# Substitutions in a minibinder against a MobA-like protein

The target is a MobA-like NTP transferase domain-containing protein from Roseovarius.

Target sequence: MRGRDKLLETVDGTPLLLRQTRRALTLGLPVLVTLPNETDMRAASLKPALAGLDTRAVPDAASGISASLRVAAHWAMEQGMDGLMIVLPDMPDLTAEDMQAVAALHADHPREVIRATDAQGRFGHPTLLPARLLPALITLGGDTGAREVIARETVRPCPLDGPRATLDLDTPEAWAAWRAAKG

Starting binder sequence: MLSDADAARILEVLRSFGLSAELVPYEHPNGAILAVPDDPVELFRDDYVIIFVAATDDGRFRAVAMEFNELAARRTYDRLDDLLAFLRAFLRQ

Predicted structure:
Amino acid sequence: MRGRDKLLETVDGTPLLLRQTRRALTLGLPVLVTLPNETDMRAASLKPALAGLDTRAVPDAASGISASLRVAAHWAMEQGMDGLMIVLPDMPDLTAEDMQAVAALHADHPREVIRATDAQGRFGHPTLLPARLLPALITLGGDTGAREVIARETVRPCPLDGPRATLDLDTPEAWAAWRAAKG
Amino acid sequence: MLSDADAARILEVLRSFGLSAELVPYEHPNGAILAVPDDPVELFRDDYVIIFVAATDDGRFRAVAMEFNELAARRTYDRLDDLLAFLRAFLRQ
Repeated sequence: MRGRDKLLETVDGTPLLLRQTRRALTLGLPVLVTLPNETDMRAASLKPALAGLDTRAVPDAASGISASLRVAAHWAMEQGMDGLMIVLPDMPDLTAEDMQAVAALHADHPREVIRATDAQGRFGHPTLLPARLLPALITLGGDTGAREVIARETVRPCPLDGPRATLDLDTPEAWAAWRAAKG
Repeated sequence: MLSDADAARILEVLRSFGLSAELVPYEHPNGAILAVPDDPVELFRDDYVIIFVAATDDGRFRAVAMEFNELAARRTYDRLDDLLAFLRAFLRQ
């Protein structure tokens, strides 16, 4: 979902969360950011983008990603959306073009689960779930995650270059390696 | 959020048409009602229906009906009776 202070780390002067949110907003589709609460420092970092963005608090964000996905699925159902694209903001190399590629495959294959893959063919994000799966996502409990919802599905891959679909910044070591590689 | 009485009435209508309908947490304990086909195995049929009902912040009632992965209806009503009439009409035919 999101790391605590790591999403406030800056990349070229911009907090990571805001940077990645802005990329998603360029698609012109509705965007939701889930937050542990409305007064969270991450909410403050989003102020420059708030006019184009929905936000929702997730009760007990410490309970894991399933809570955020339930909130996102409710949001998508409330809007009557035909799919839900999951993008993790701690994956700094994902671009708007990557998200557009996933969305384009959904338009052609609206019933299918679509997952981006890295250069080794490993599934990652963005992951797009068609609307028919949102009820299952809404009923997620405890440690049940999107993985169980997807496990019964045929997945259409969306290949991305390099490690972009699977590279996240979940440790100080990953941040250091990523910054060094950027050069 | 839906009152207990309002939720009970909505659930009764949805279940009377053979849907598996339940309250789901949606910010609050009575936040929304979700109704899906009673047979969870078959989601690829052209005629499956998903119904989502929630109270709006201003005390109105919103229903979203999805058919076969597409929005079939999104309606908001001031009165519960009008929402229930919509659900009966939608699900009857």

All structures here are models, and the effects on binding are computed estimates that no experiment has tested.

1. The N69->D variant is predicted to bind more weakly than the starting design, the first incumbent. From a binder loop, N69 hydrogen-bonds to the target backbone at D82, P110, A131 and R132 and rests against A131. With aspartate, the binder cannot be placed reliably on the target. A likely reason is that an amide can donate hydrogen bonds to backbone carbonyls, whereas a carboxylate cannot. N69 stays.

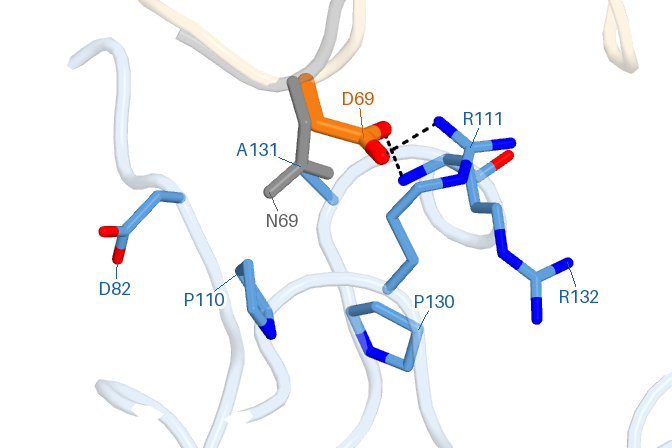
N69->D beside target D82, P110, A131 and R132, with the old side chain in gray, the new one in orange and target residues in blue. Here and below, any dashes link polar atoms that lie close in one sampled model; only those that persist from model to model count as bonds in the text.

2. Assessed for binding to the target, the A54->F variant is predicted to bind more strongly than the incumbent. Alanine, on the binder's third strand, makes no consistent contact, but phenylalanine reaches E78 on a target helix. The ring probably covers the hydrocarbon part of that glutamate, outweighing the loss of packing between binder N69 and target A131. This variant becomes the incumbent.

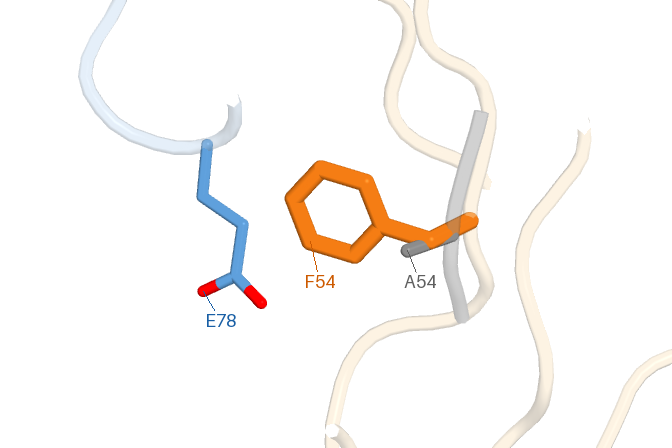
A54->F beside target E78.

3. Y48->Q + F54->R is expected to weaken binding greatly. In the incumbent, loop residue Y48 grazes target R132 and F54 lies against target E78; the variant yields no dependable complex. Trading the ring at position 54 for a flexible, charged chain is a plausible cause, but the two substitutions are not tested apart. Neither is kept.

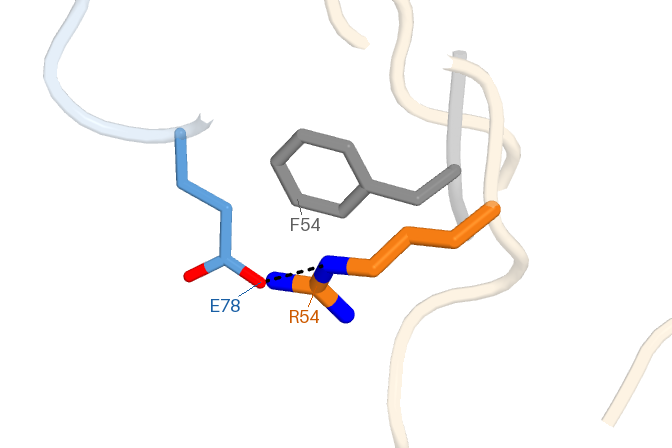
F54->R shown with target E78.

4. The F52->D variant is predicted to show far weaker binding than the incumbent. F52, on the binder's third strand, sits against H74, M77 and E78 of the target helix, and with aspartate no clear binding position emerges. The small carboxylate probably leaves this surface uncovered while bringing negative charge close to E78. The substitution is discarded.

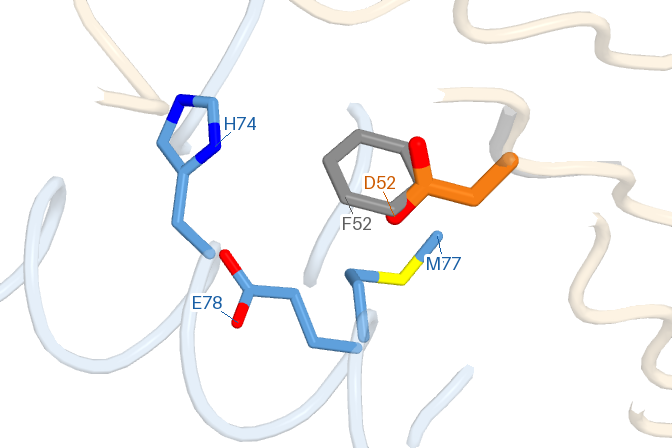
F52->D, overlaid on the earlier design's pose, with target H74, M77 and E78.

5. When binding is modeled for the E27->W variant, it comes out far weaker than the incumbent's. Binder loop residue E27 leans on target H74, whereas the tryptophan variant has no well-defined placement. The indole may be too bulky here, or the negative charge may matter. E27 is retained.

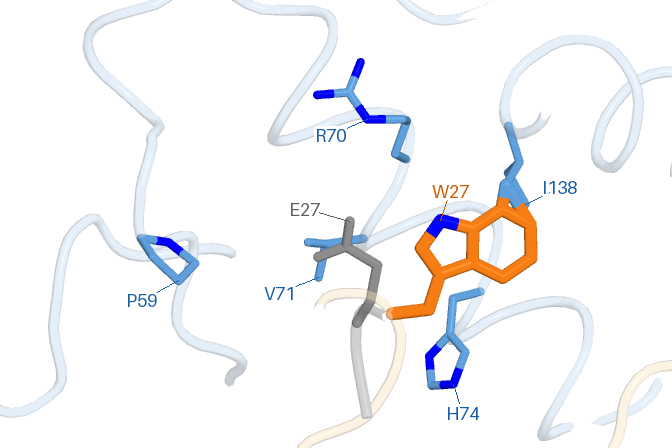
E27->W among target P59, R70, V71, H74 and I138.

6. V64->L is expected to weaken binding sharply. V64, on the binder's fourth strand, contacts target E78, and leucine leaves the modeled complex uncertain. Both residues are hydrophobic, so shape is the likelier issue: leucine reaches farther and lacks the beta branching that suits valine to a strand. The incumbent stands.

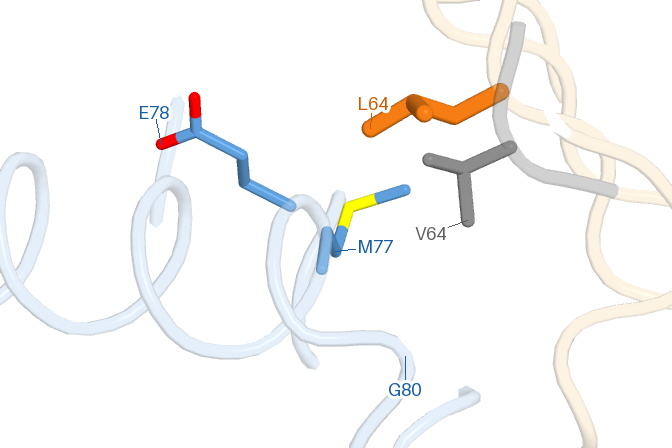
V64->L near target M77, E78 and G80.

7. The D46->P variant is predicted to bind on par with the incumbent. In the incumbent, this loop aspartate has no consistent partner, and proline only brushes target R111. Elsewhere, binder N69 regains its packing against target A131, while binder F68 loses its contact with R111. These small shifts may cancel, and proline is not adopted.

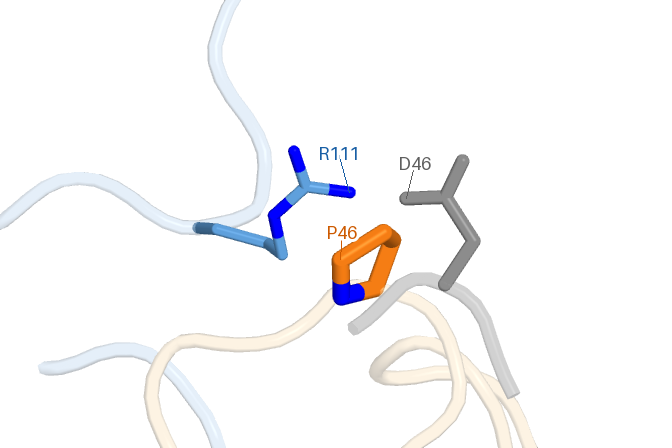
D46->P next to target R111.

8. Assessed against the target, the H28->N variant is predicted to bind about as strongly as the incumbent. Neither side chain makes a lasting target contact from this binder loop, which probably explains why the exchange matters so little. H28 remains.

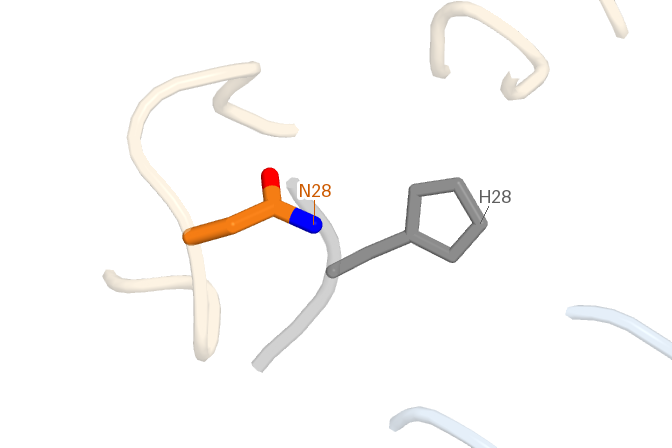
H28->N, with the old binder overlaid on the new pose and no target residue near enough to be drawn.

9. M66->S is expected to weaken binding. M66, on the binder's fourth strand, lies over G80 in a target loop; with serine, the binding position becomes doubtful. Glycine leaves the backbone accessible, and a long nonpolar side chain can probably cover it where a short polar one cannot. Methionine is kept.

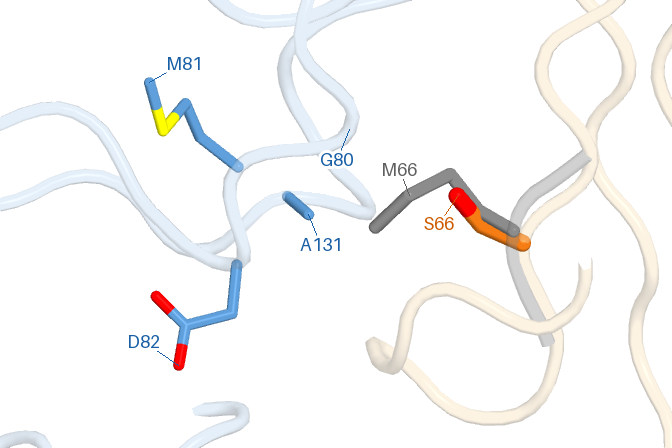
M66->S with target G80, M81, D82 and A131.

10. The V24->R + L71->Y variant is predicted to show weaker binding than the incumbent. V24, on the binder's first strand, meets target I138, while L71, on its fifth, only skims target Q79 and G80. The variant settles into no convincing complex. A charge beside the hydrophobic I138 may be unfavorable, although the tyrosine could also contribute. Both substitutions are dropped.

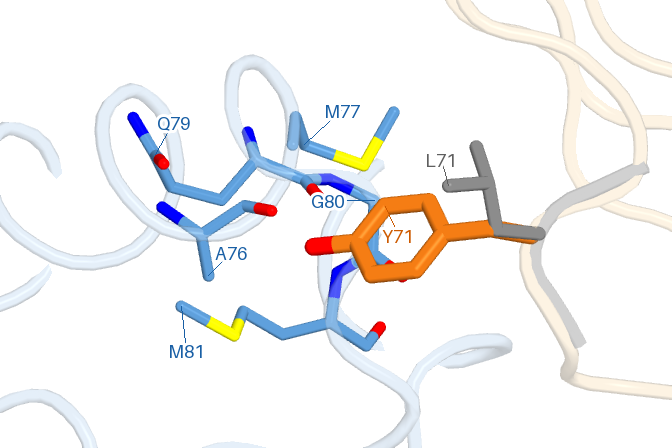
L71->Y, overlaid on the earlier design's pose, near target Q79, G80 and M81.

11. For the L43->I variant, computed binding is about as strong as the incumbent's. Either isomer, on the binder's second helix, makes only glancing contact with target R132, suggesting a peripheral position. Binder N69 adds packing against target R111 and A131 without evident benefit. The incumbent is unchanged.

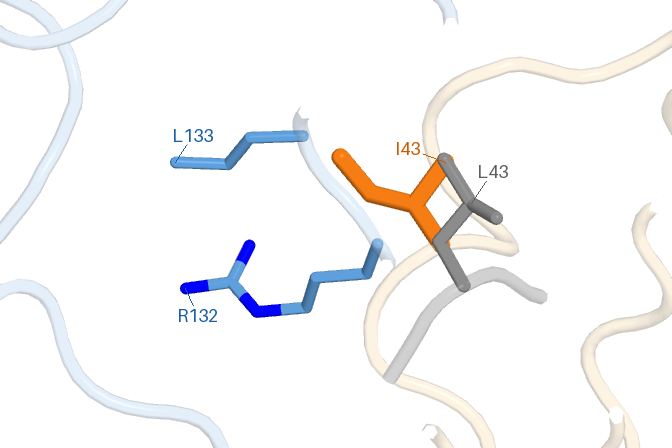
L43->I beside target R132 and L133.

12. E27->S + N69->R is expected to weaken binding severely. In the incumbent, E27 touches target H74, and N69 rests on target D82 while hydrogen-bonding to the backbone of P110 and A131. No trustworthy arrangement is found for the variant. Arginine may be too long for the site that asparagine occupies, consistent with the sensitivity seen in variant 1, but the serine's share is unknown. Neither substitution is carried forward.

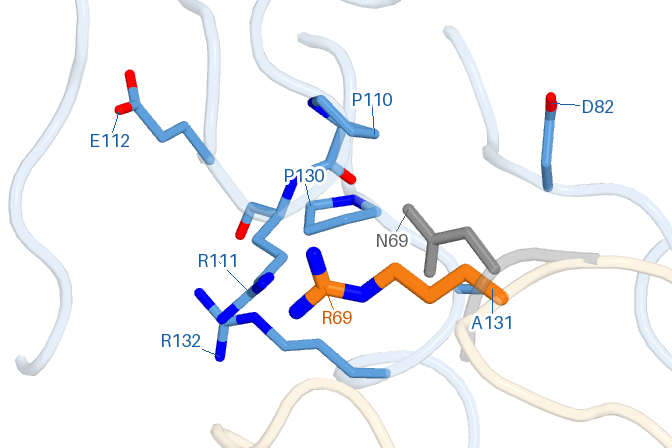
N69->R, overlaid on the earlier design's pose, among target D82, P110, R111, A131 and R132.

13. The E27->D variant is predicted to match the incumbent in binding. Where the binder's glutamate contacts target H74, aspartate lies against target P59 and V71 and forms a salt bridge with target R70. One set of contacts appears to compensate for the other, so the position seems to accept either acid far more readily than tryptophan. E27 stays.

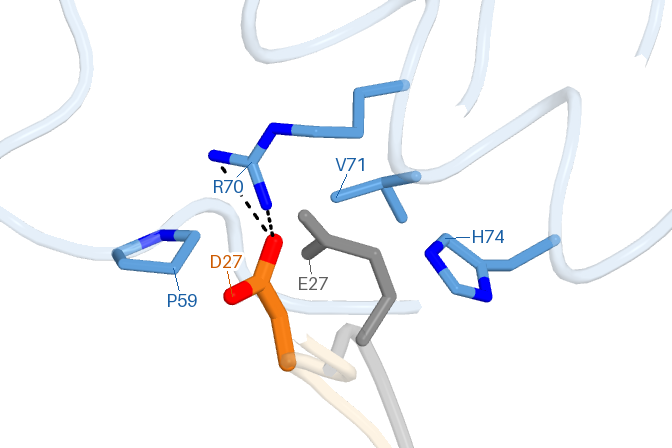
E27->D with target P59, R70, V71 and H74.

14. Modeled with the target, the F52->Y variant is expected to bind more strongly than the incumbent. Tyrosine preserves the ring's contacts with target H74, M77 and E78 and adds a hydrogen bond to H74. Binder E27 also gains packing against target P59, and binder N69 against target A131. Unlike aspartate at this position, tyrosine supplies a polar group without giving up the aromatic surface, which probably explains the gain. This variant becomes the incumbent.

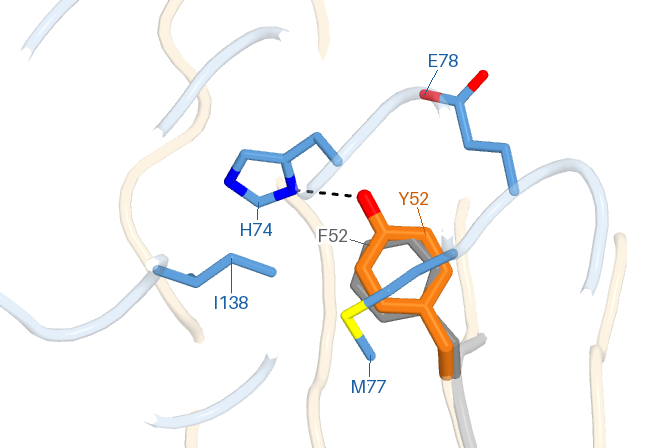
F52->Y with target H74, M77, E78 and I138.

15. R45->H + V64->Y is expected to weaken binding greatly. Binder loop residue R45 has no regular target partner, whereas V64 contacts target E78. The variant cannot be positioned with any certainty. Since leucine alone also fares badly at position 64, crowding by tyrosine is the likelier cause, though an effect of the histidine is not excluded. Both are discarded.

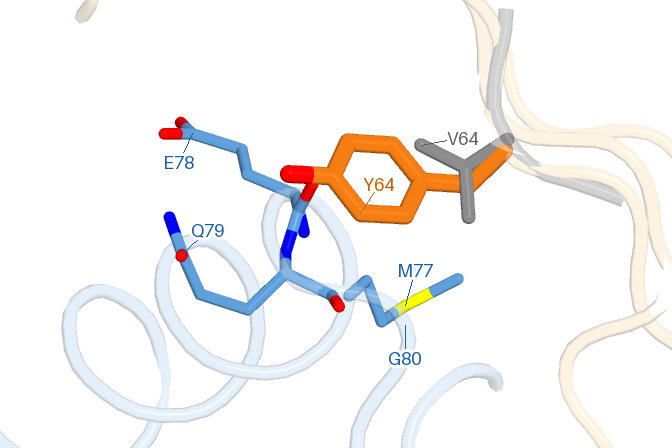
V64->Y, overlaid on the earlier design's pose, near target M77, E78, Q79 and G80.

16. The V24->F + I50->W variant is predicted to show far stronger binding than the incumbent. Binder F24 keeps valine's contact with target I138 and extends to H74. W50, on the binder's third strand, keeps isoleucine's contact with target P135 and adds M77 and A131. The binder loop after position 24 also changes partners: E27 packs against and hydrogen-bonds to target H74 in place of touching P59, Y26 leaves H74, and H28 hydrogen-bonds to target E78. The larger rings probably fill the space between the target's helices more fully, although neither can be credited alone. Both are carried forward.

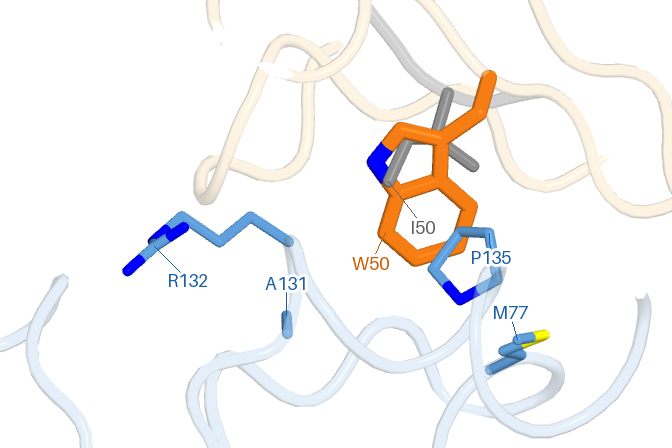
I50->W among target M77, A131, R132 and P135.

The best design overall is variant 16, which carries V24->F + I50->W + F52->Y + A54->F and is predicted to bind far more strongly than the starting design.

Final binder sequence: MLSDADAARILEVLRSFGLSAELFPYEHPNGAILAVPDDPVELFRDDYVWIYVFATDDGRFRAVAMEFNELAARRTYDRLDDLLAFLRAFLRQ

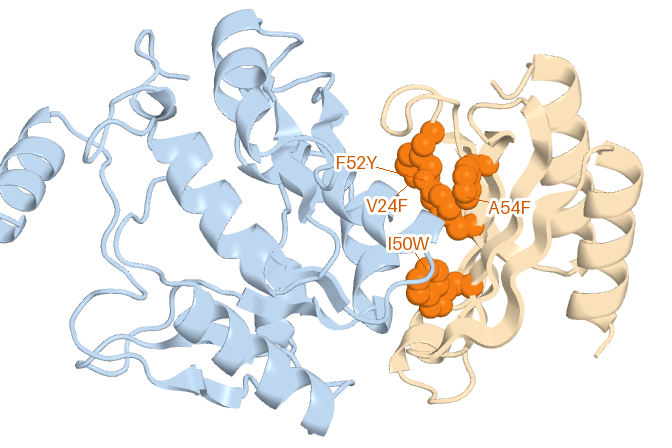
The whole final complex, with the target in pale blue, the binder in pale orange and the side chains that differ from the start as orange spheres.

Against this target, the predictions favor a binder whose strands present aromatic side chains to the helical surface formed by target H74, M77, E78, P135 and I138. On the binder, position 52 favors tyrosine, which both packs and hydrogen-bonds, and position 54 favors phenylalanine, which reaches target E78. F24 and W50 are favored as a pair. Around these rings, the models prefer a compact valine at 64, a long nonpolar methionine at 66 and an asparagine at 69 to bond with the target backbone. Position 27 accepts either acidic residue, and the substitutions tried at 28, 43 and 46 make little difference.

The predictions argue against aspartate at binder positions 52 and 69, larger side chains at 64, serine at 66 and tryptophan at 27. Arginine at 24, 54 or 69 is also suspect, though each appears only alongside a second substitution.